# Editing a nanobody against a DUF5050 protein

The surface this nanobody covers is built mostly from β-strands, with acidic side chains, hydrophobic patches and exposed backbone. It belongs to the target, a DUF5050 domain-containing protein from Flavobacteriaceae, or possibly one domain of it. All structures and binding effects described here are computed, not measured.

Target sequence: MAISDIQEKGSFYYLYDEKGKKISSISNSYGELMGFSSEFFVLQKGSFYYTFDEDSKKINSISTSYGDFKNVSGNSFNLLKGSFIYTFDSNCKKISSRPAR

Starting nanobody: QVQLVESGGGLVQAGGSLRLSCAASGFTSNTYMMAWYRQAPGKEREWVAAISTSGRLTKYADSVKGRFTISRDNAKNTVYLQMNSLKPEDTAVYYCYVNRRDEYWGQGTQVTVSA

Co-folded model of the target and the binder:
């Protein structure tokens, strides 16, 4: 059930595992795909980032005021704000920070 | 095997323009966010610009806003950085970056802006 790939086709994002089997799908009306890892993905819609699991079930959200999207790594994602990178888990709870440089 | 290949770097006078390209291969789809980073001699690598998977959302570092434009052509799996009004401070190796489950970096392309 690990996410290996996400493809946007028509009005949907389709999630695939490493064997090419479709895991789930979600309408792209839920936002722009920012990134994904094996366990979750992030969409931006308006002023929020939304996290979703591999079954395309919403986990949580966080305001874009917390920073610009940088990447997803493992079970976390990073936002750049000012001179710092802030790391959040898939429940959008801040877990660490570090200098951007 | 995933590869990112930058091109378009070179020597240019201050006030001039360059267009960088990053060709991506080895992905089964073009569903990935891309970014440009740069590293000047003796300095740490810094973020420059990013573009969403569809190309609909873009972001820029304050130091380049209004001068640089990131764009992408998903049919060609290529991302561009149009750099206008170049300054000597823009001199750096420019790296293409993709995060799609894992991090991928290109080899870099040198941009040198003479006074």
């Amino acid at each position: 059930m690990a996410i290996s790939d996400i493809q946007e086709k028509g009005s949907f994002y389709y999630l695939y595992d490493e064997k090419g089997k479709k895991i789930s799908s979600i309408s792209n009306s839920y936002g722009e795909l920012m990134g994904f890892s094996s366990e979750f993905f992030v969409l931006q819609k308006g002023s929020f980032y939304y996290t979703f699991d591999e079954d395309s079930k919403k986990i949580n959200s966080i305001s874009t005021s917390y920073g610009d999207f940088k990447n997803v790594s493992g079970n976390s994602f990073n936002l750049l704000k000012g001179s710092f990178i802030y790391t959040f888990d898939s429940n959008c709870k801040k877990i660490s920070s570090r200098p951007a440089r | 095997q995933v590869q990112l290949v930058e091109s378009g770097g070179g020597l240019v006078q201050a006030g001039g323009s360059l267009r960088l390209s990053c060709a991506a291969s080895g992905f089964t789809s073009n569903t990935y966010m891309m970014a440009w980073y740069r590293q000047a001699p003796g300095k740490e690598r810094e973020w420059v610009a990013a573009i969403s998977t569809s190309g609909r959302l873009t972001k820029y570092a304050d130091s380049v806003k209004g001068r640089f434009t990131i764009s992408r052509d998903n049919a060609k799996n290529t991302v561009y950085l149009q750099m206008n009004s170049l300054k000597p401070e823009d001199t750096a190796v420019y790296y293409c970056y993709v995060n799609r489950r894992d991090e991928y970096w290109g080899q870099g392309t040198q941009v040198t802006v003479s006074a």

Numbering is sequential along each chain, with no antibody scheme. Edits are always in the binder, and each mutant is compared with the parent, the best design so far.

## p.Asn30Ser

Asn30 in CDR1 has no steady contact with the target. Can serine take its place?

Result: The edit is predicted to be harmful, and the parent stays. The mutant has no reliable binding pose. Contacts do not explain this, though asparagine may help shape the loop.

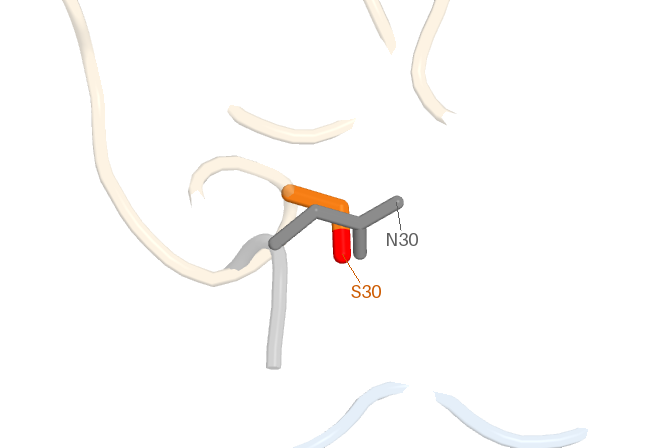
The p.Asn30Ser site, with no target residue near enough to draw; in close-ups the old side chain is gray, the new one orange and target residues blue. The close-ups each come from a single predicted structure, whose polar contacts are dashed; only those that persist from model to model count as bonds in the text.

## p.Thr53Ile

Thr53 in CDR2 rests against target Leu33. What happens when isoleucine replaces it?

Result: This mutant is predicted to stabilize the complex and becomes the parent. Ile53 still meets Leu33, and a fully nonpolar side chain probably suits that neighbour better. Elsewhere, binder Thr31 takes over from Thr28 in hydrogen bonding to target Asp5, and binder Arg100 bonds to the backbone of target Ser4.

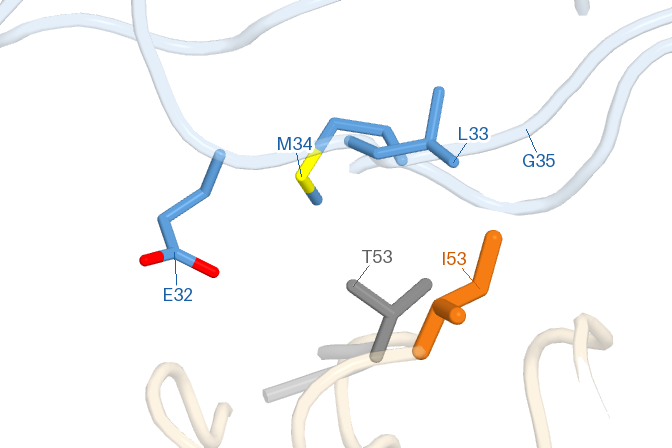
The p.Thr53Ile edit beside target Glu32, Leu33 and Met34.

## p.Glu103Ser

Glu103 in CDR3 forms a salt bridge with target Lys70 and a hydrogen bond with Asn71. How does serine compare?

Result: It is predicted to destabilize the complex greatly, so the parent stays. Ser103, short and uncharged, holds neither partner. Binder Tyr37 gains a hydrogen bond to Lys70, which apparently does not compensate in this parent.

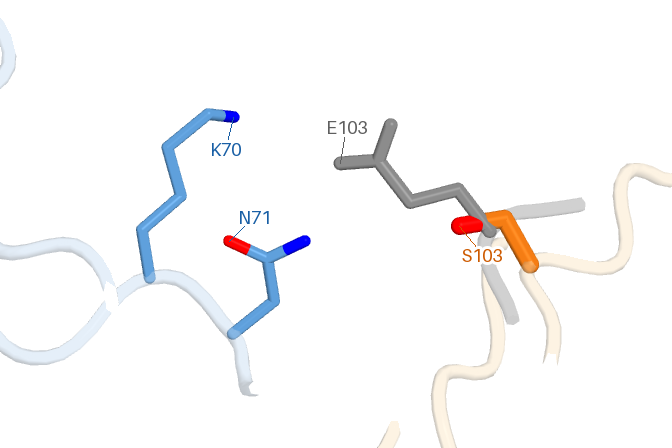
The p.Glu103Ser edit with target Lys70 and Asn71.

## p.Asn30Ser with Ile53 present

Asn30 still makes no lasting target contact. How does serine fare in the current parent?

Result: Here it is predicted to be very harmful and is dropped. Ser30 makes no steady contact either, while binder Met33 shifts from target Lys70 to Met34 and binder Tyr97 loses its hydrogen bond to target Asn71. Any effect is probably indirect, through loop shape.

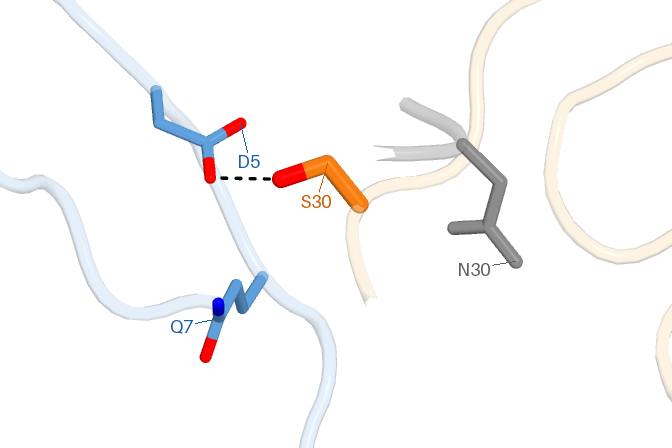
The p.Asn30Ser edit near target Asp5 and Gln7.

## p.Ser52Arg and p.Arg101Tyr

Ser52 in CDR2 grazes target Glu32 and Leu33, while Arg101 in CDR3 lies against Phe36. What do arginine at 52 and tyrosine at 101 bring?

Result: The pair is predicted to destabilize the complex severely, leaving no trustworthy pose, and is discarded. Arg52 may crowd its site, or Tyr101 may fit poorly; the effects cannot be separated.

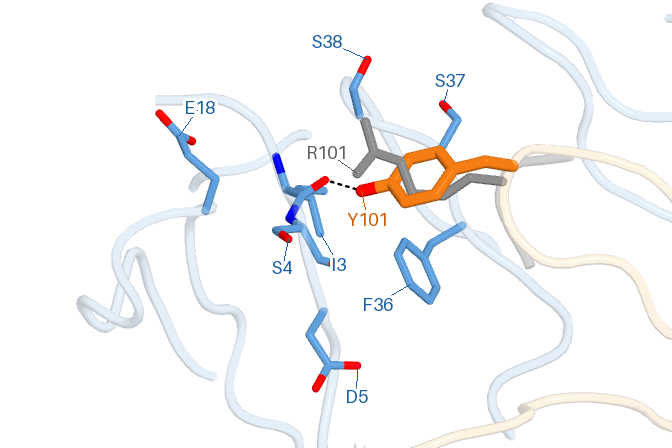
The p.Arg101Tyr edit near target Ile3, Ser4, Phe36 and Ser38.

## p.Met33Gly

Met33 in CDR1 leans on target Lys70. What follows from removing its side chain?

Result: Glycine is predicted to be very harmful, and the parent stands. No convincing pose emerges. The edit may leave a cavity and loosen the backbone, beyond removing the Lys70 contact.

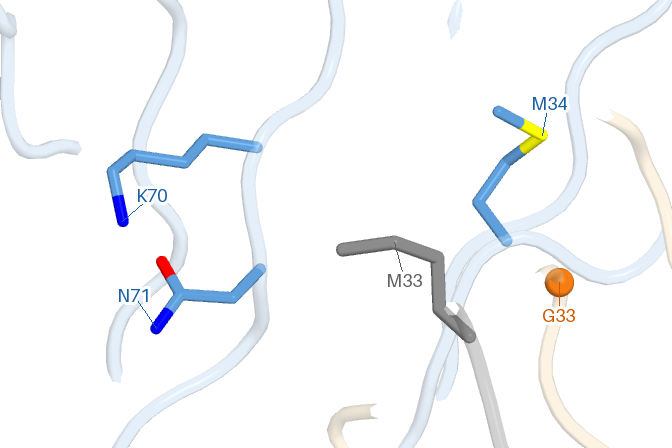
The p.Met33Gly edit with target Met34, Lys70 and Asn71.

## p.Thr31Lys and p.Lys59Thr

Thr31 in CDR1 touches target Ile6 and hydrogen bonds to its backbone and to Asp5. Lys59 in CDR2 forms a salt bridge with target Asp68. What if the two trade residue types?

Result: The exchange is predicted to destabilize the complex greatly and is not kept. Binding cannot be modelled with confidence. Lys31 lacks threonine's compact hydroxyl and Thr59 cannot form a salt bridge, so either could be responsible.

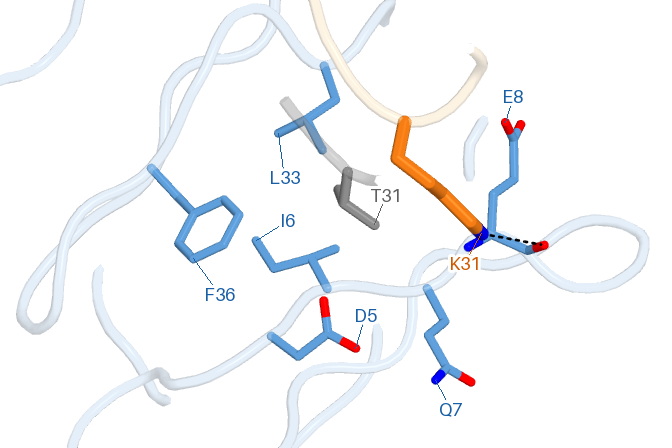
The p.Thr31Lys edit near target Asp5, Ile6 and Leu33.

## p.Met34Ala

The binder's Met34, in CDR1, has no steady target contact. Does shrinking it to alanine matter?

Result: The edit is predicted to be helpful and is carried forward. Ala34 stays clear of the target too, and binder Met33 loses its contact with target Lys70, so contacts do not explain the gain. This position usually faces a nanobody's core, where a smaller residue might let CDR1 settle differently.

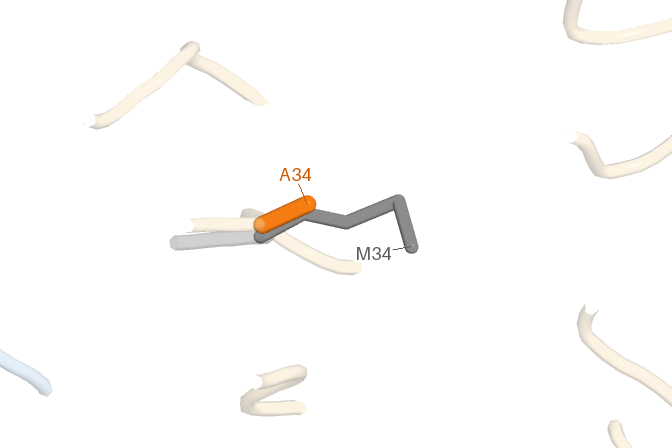
The p.Met34Ala site, with no target residue close enough to draw.

## p.Ser29Leu and p.Arg101Lys

Ser29 in CDR1 hydrogen bonds to target Asp5. Arg101 bonds to the backbone of target Ile3 and contacts Phe36 and Ser38. How do leucine and lysine fare in their places?

Result: Together they are predicted to be very harmful, giving no dependable pose, and the parent stays. Leucine has no hydroxyl for Asp5, and lysine lacks arginine's flat guanidinium group. Either loss may matter.

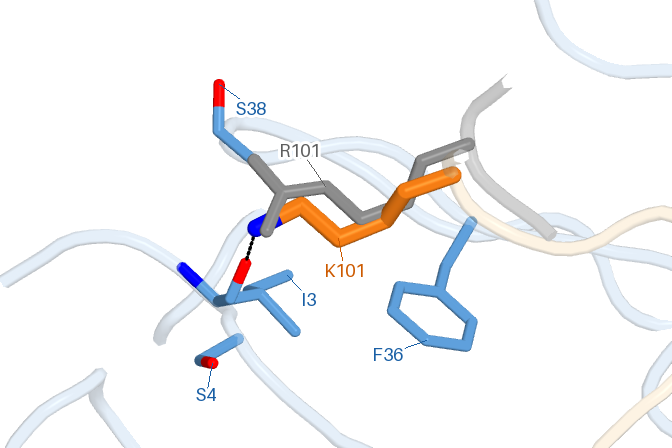
The p.Arg101Lys edit with target Ile3, Ser4, Phe36 and Ser38.

## p.Arg100Lys and p.Glu103Pro

Arg100 in CDR3 forms a salt bridge with target Asp5, bonds to the Ser4 backbone and lies against Phe36. Glu103 still holds target Lys70 and Asn71. What changes with lysine at 100 and proline at 103?

Result: This mutant is predicted to destabilize the complex strongly and is set aside. Lys100 keeps Asp5 and Phe36 but loses the backbone bond, while Pro103 loses both partners. These losses, or proline's rigidity, could account for the outcome.

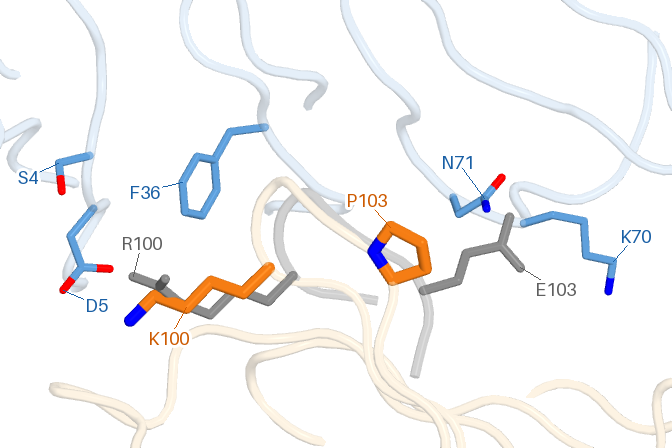
The p.Arg100Lys and p.Glu103Pro edits with target Ser4, Asp5, Phe36, Lys70 and Asn71.

## p.Ser54Arg

Ser54 in CDR2 hydrogen bonds to target Glu32. What does a long, positive side chain do here?

Result: Arginine is predicted to be harmless but no real gain, so the parent remains. Arg54 forms a salt bridge with target Glu8, and binder Ser52 picks up a bond to Glu32. An exposed salt bridge may barely repay the cost of shedding water.

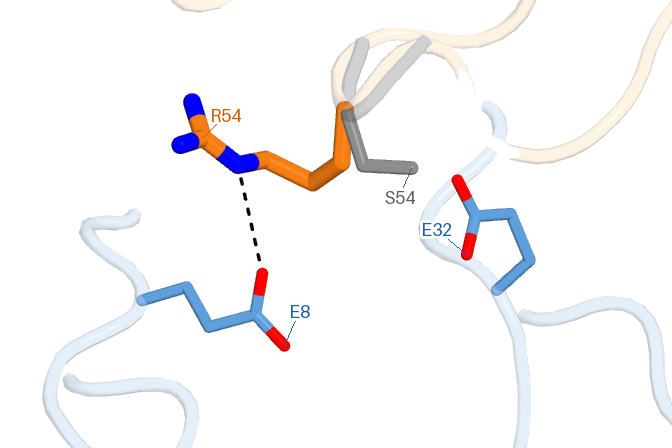
The p.Ser54Arg edit with target Glu8 and Glu32.

## p.Ile53Trp and p.Glu103Ser

Ile53 sits against target Leu33, and Glu103 engages Lys70 and Asn71. What comes of tryptophan at 53 with serine at 103?

Result: The combination is predicted to stabilize the complex and becomes the parent. Trp53 spreads over target Glu8, Tyr13 and Leu33 and hydrogen bonds to Glu32, while Ser103 only brushes Asn71. Binder Thr31 gains contacts with target Ile6 and Leu33. Tryptophan's broad ring is the likelier source of the gain, since p.Glu103Ser alone fared badly in an earlier parent, but no mutant tests it alone.

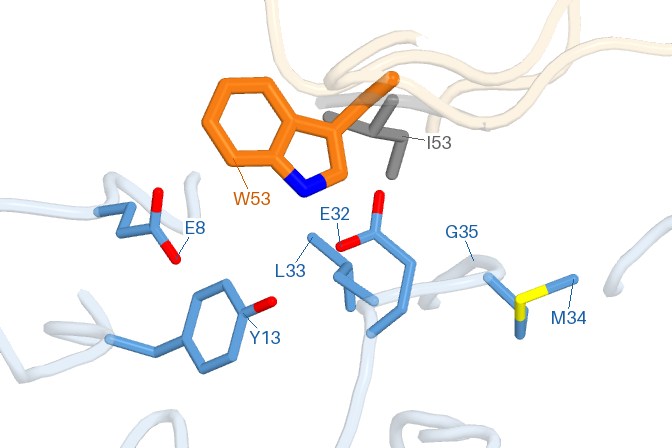
The p.Ile53Trp edit with target Glu8, Tyr13, Glu32 and Leu33.

## p.Asn99Gly

Asn99 in CDR3 nestles against target Asn71 and hydrogen bonds to the backbone of Val72. What is the effect of glycine?

Result: It is predicted to be very harmful, and Asn99 stays. Gly99 only skims target Lys70 and Asn71, and binder Tyr97 also loses its hold on Asn71. The asparagine amide probably anchors CDR3 to this strand.

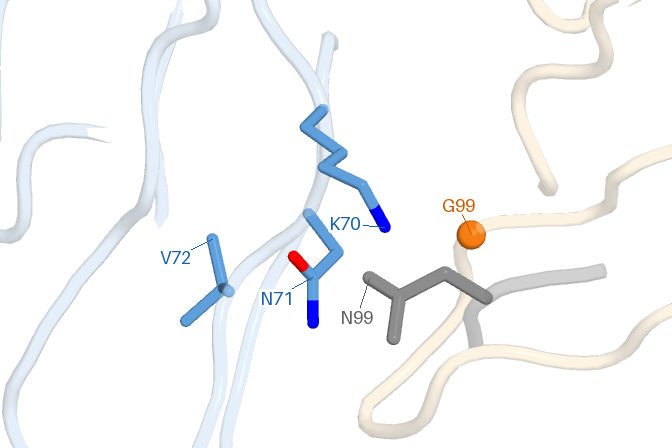
The p.Asn99Gly edit with target Lys70, Asn71 and Val72.

## p.Thr31Asp and p.Arg100Asn

Thr31 contacts target Asp5, Ile6 and Leu33, and Arg100 engages Ser4, Asp5 and Phe36. How does the site respond to aspartate at 31 and asparagine at 100?

Result: The pair is predicted to destabilize the complex severely and is rejected. No reliable pose remains. Adding a negative charge near Asp5 while removing a positive one is a plausible cause, though neither edit is isolated.

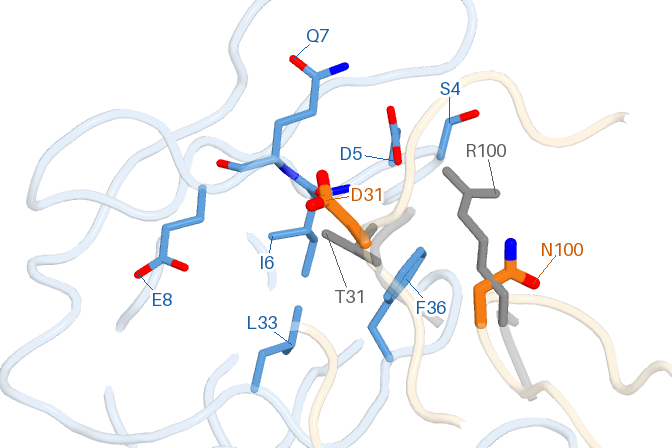
The p.Thr31Asp and p.Arg100Asn edits near target Ser4, Asp5, Ile6 and Phe36.

## p.Thr28Val

Thr28 in CDR1 makes only glancing contact with target Asp5. Can valine, similar in shape but without the hydroxyl, stand in?

Result: Valine is predicted to be very harmful, so the parent stays. Its contact with Asp5 is just as faint, but binder Trp53 loses target Tyr13 and Leu33. Local contacts do not explain this; the hydroxyl may help organize CDR1.

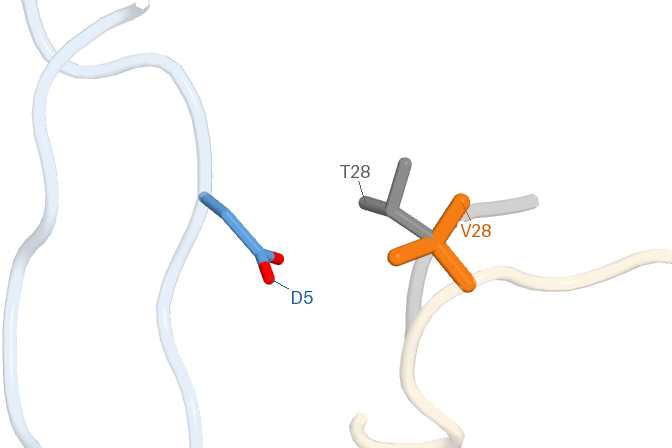
The p.Thr28Val edit near target Asp5.

## p.Ser29Leu

Ser29 still hydrogen bonds to target Asp5. What does leucine do on its own?

Result: The edit is predicted to destabilize the complex greatly and is dropped. No credible pose is found, probably because a bulky, nonpolar group replaces a hydroxyl beside a carboxylate. This edit could have sufficed for the earlier outcome with p.Arg101Lys.

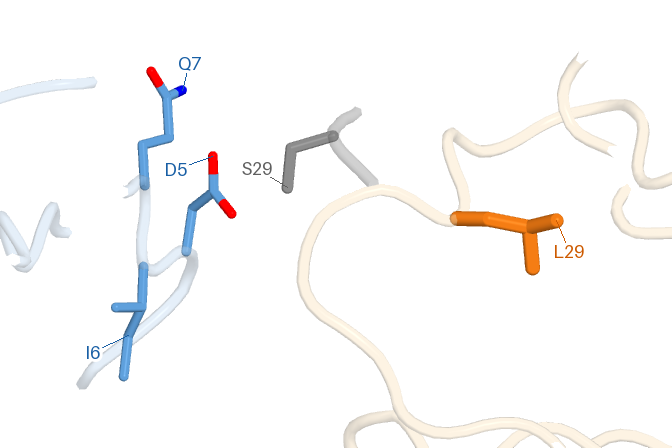
The p.Ser29Leu mutant laid onto the parent's pose, with target Asp5, Ile6 and Gln7.

## p.Thr31His

Thr31 hydrogen bonds to target Asp5 and the Ile6 backbone, and touches Ile6 and Leu33. How does a histidine ring fit?

Result: This mutant is predicted to be very harmful and is not kept. His31 contacts target Ile6 and Gln7 and bonds to the Glu8 backbone, but both original hydrogen bonds vanish, as does the one from binder Ser29 to Asp5. The larger ring probably displaces the loop.

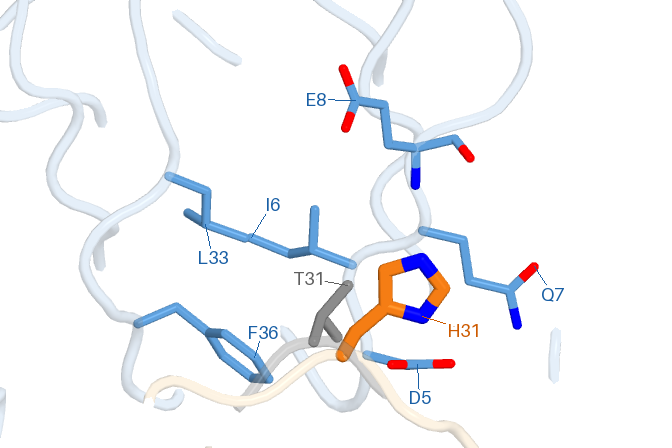
The p.Thr31His edit with target Asp5, Ile6, Gln7 and Glu8.

## The overall best design

The best design carries p.Met34Ala, p.Thr53Trp and p.Glu103Ser. It is predicted to stabilize the complex greatly relative to the start, and its interface is modelled with confidence.

Final nanobody: QVQLVESGGGLVQAGGSLRLSCAASGFTSNTYMAAWYRQAPGKEREWVAAISWSGRLTKYADSVKGRFTISRDNAKNTVYLQMNSLKPEDTAVYYCYVNRRDSYWGQGTQVTVSA

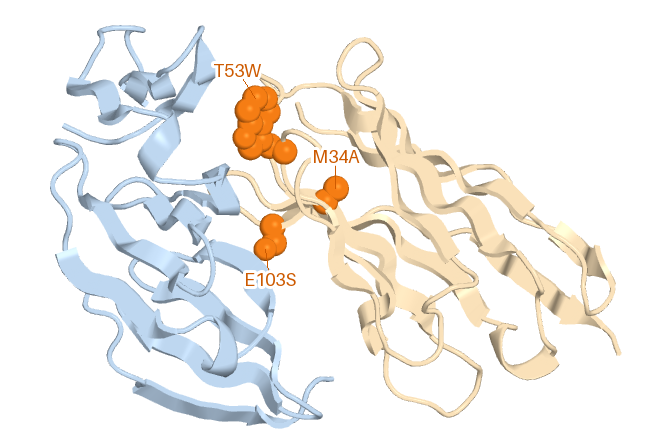
The final complex, with the target pale blue, the binder pale orange and side chains that differ from the start as orange spheres.

## What this target wants from a binder

Around target Asp5 and Ile6, the predictions favor small hydroxyl side chains at binder positions 29 and 31. Arg100 and Arg101 cover target Phe36 and bond to nearby backbone, with Arg100 also pairing with Asp5. Both arginines seem worth keeping, although neither was changed alone.

At target Leu33, the predictions favor a hydrophobic residue at binder position 53, with tryptophan in the best design also reaching Tyr13 and Glu32. Binder Ser52, Ser54 and Arg56 give Glu32 further polar partners, and position 54 tolerates arginine. Across the interface, binder Asn99 supplies an amide for the backbone of target Val72, and binder Lys59 a positive charge for target Asp68.

The predictions argue against bulky residues at binder positions 29 and 31, glycine at 33 or 99, and removing Glu103 with no other change. They also favor keeping Thr28 and Asn30 while shrinking the binder's Met34 to alanine, although these residues make little or no contact with the target.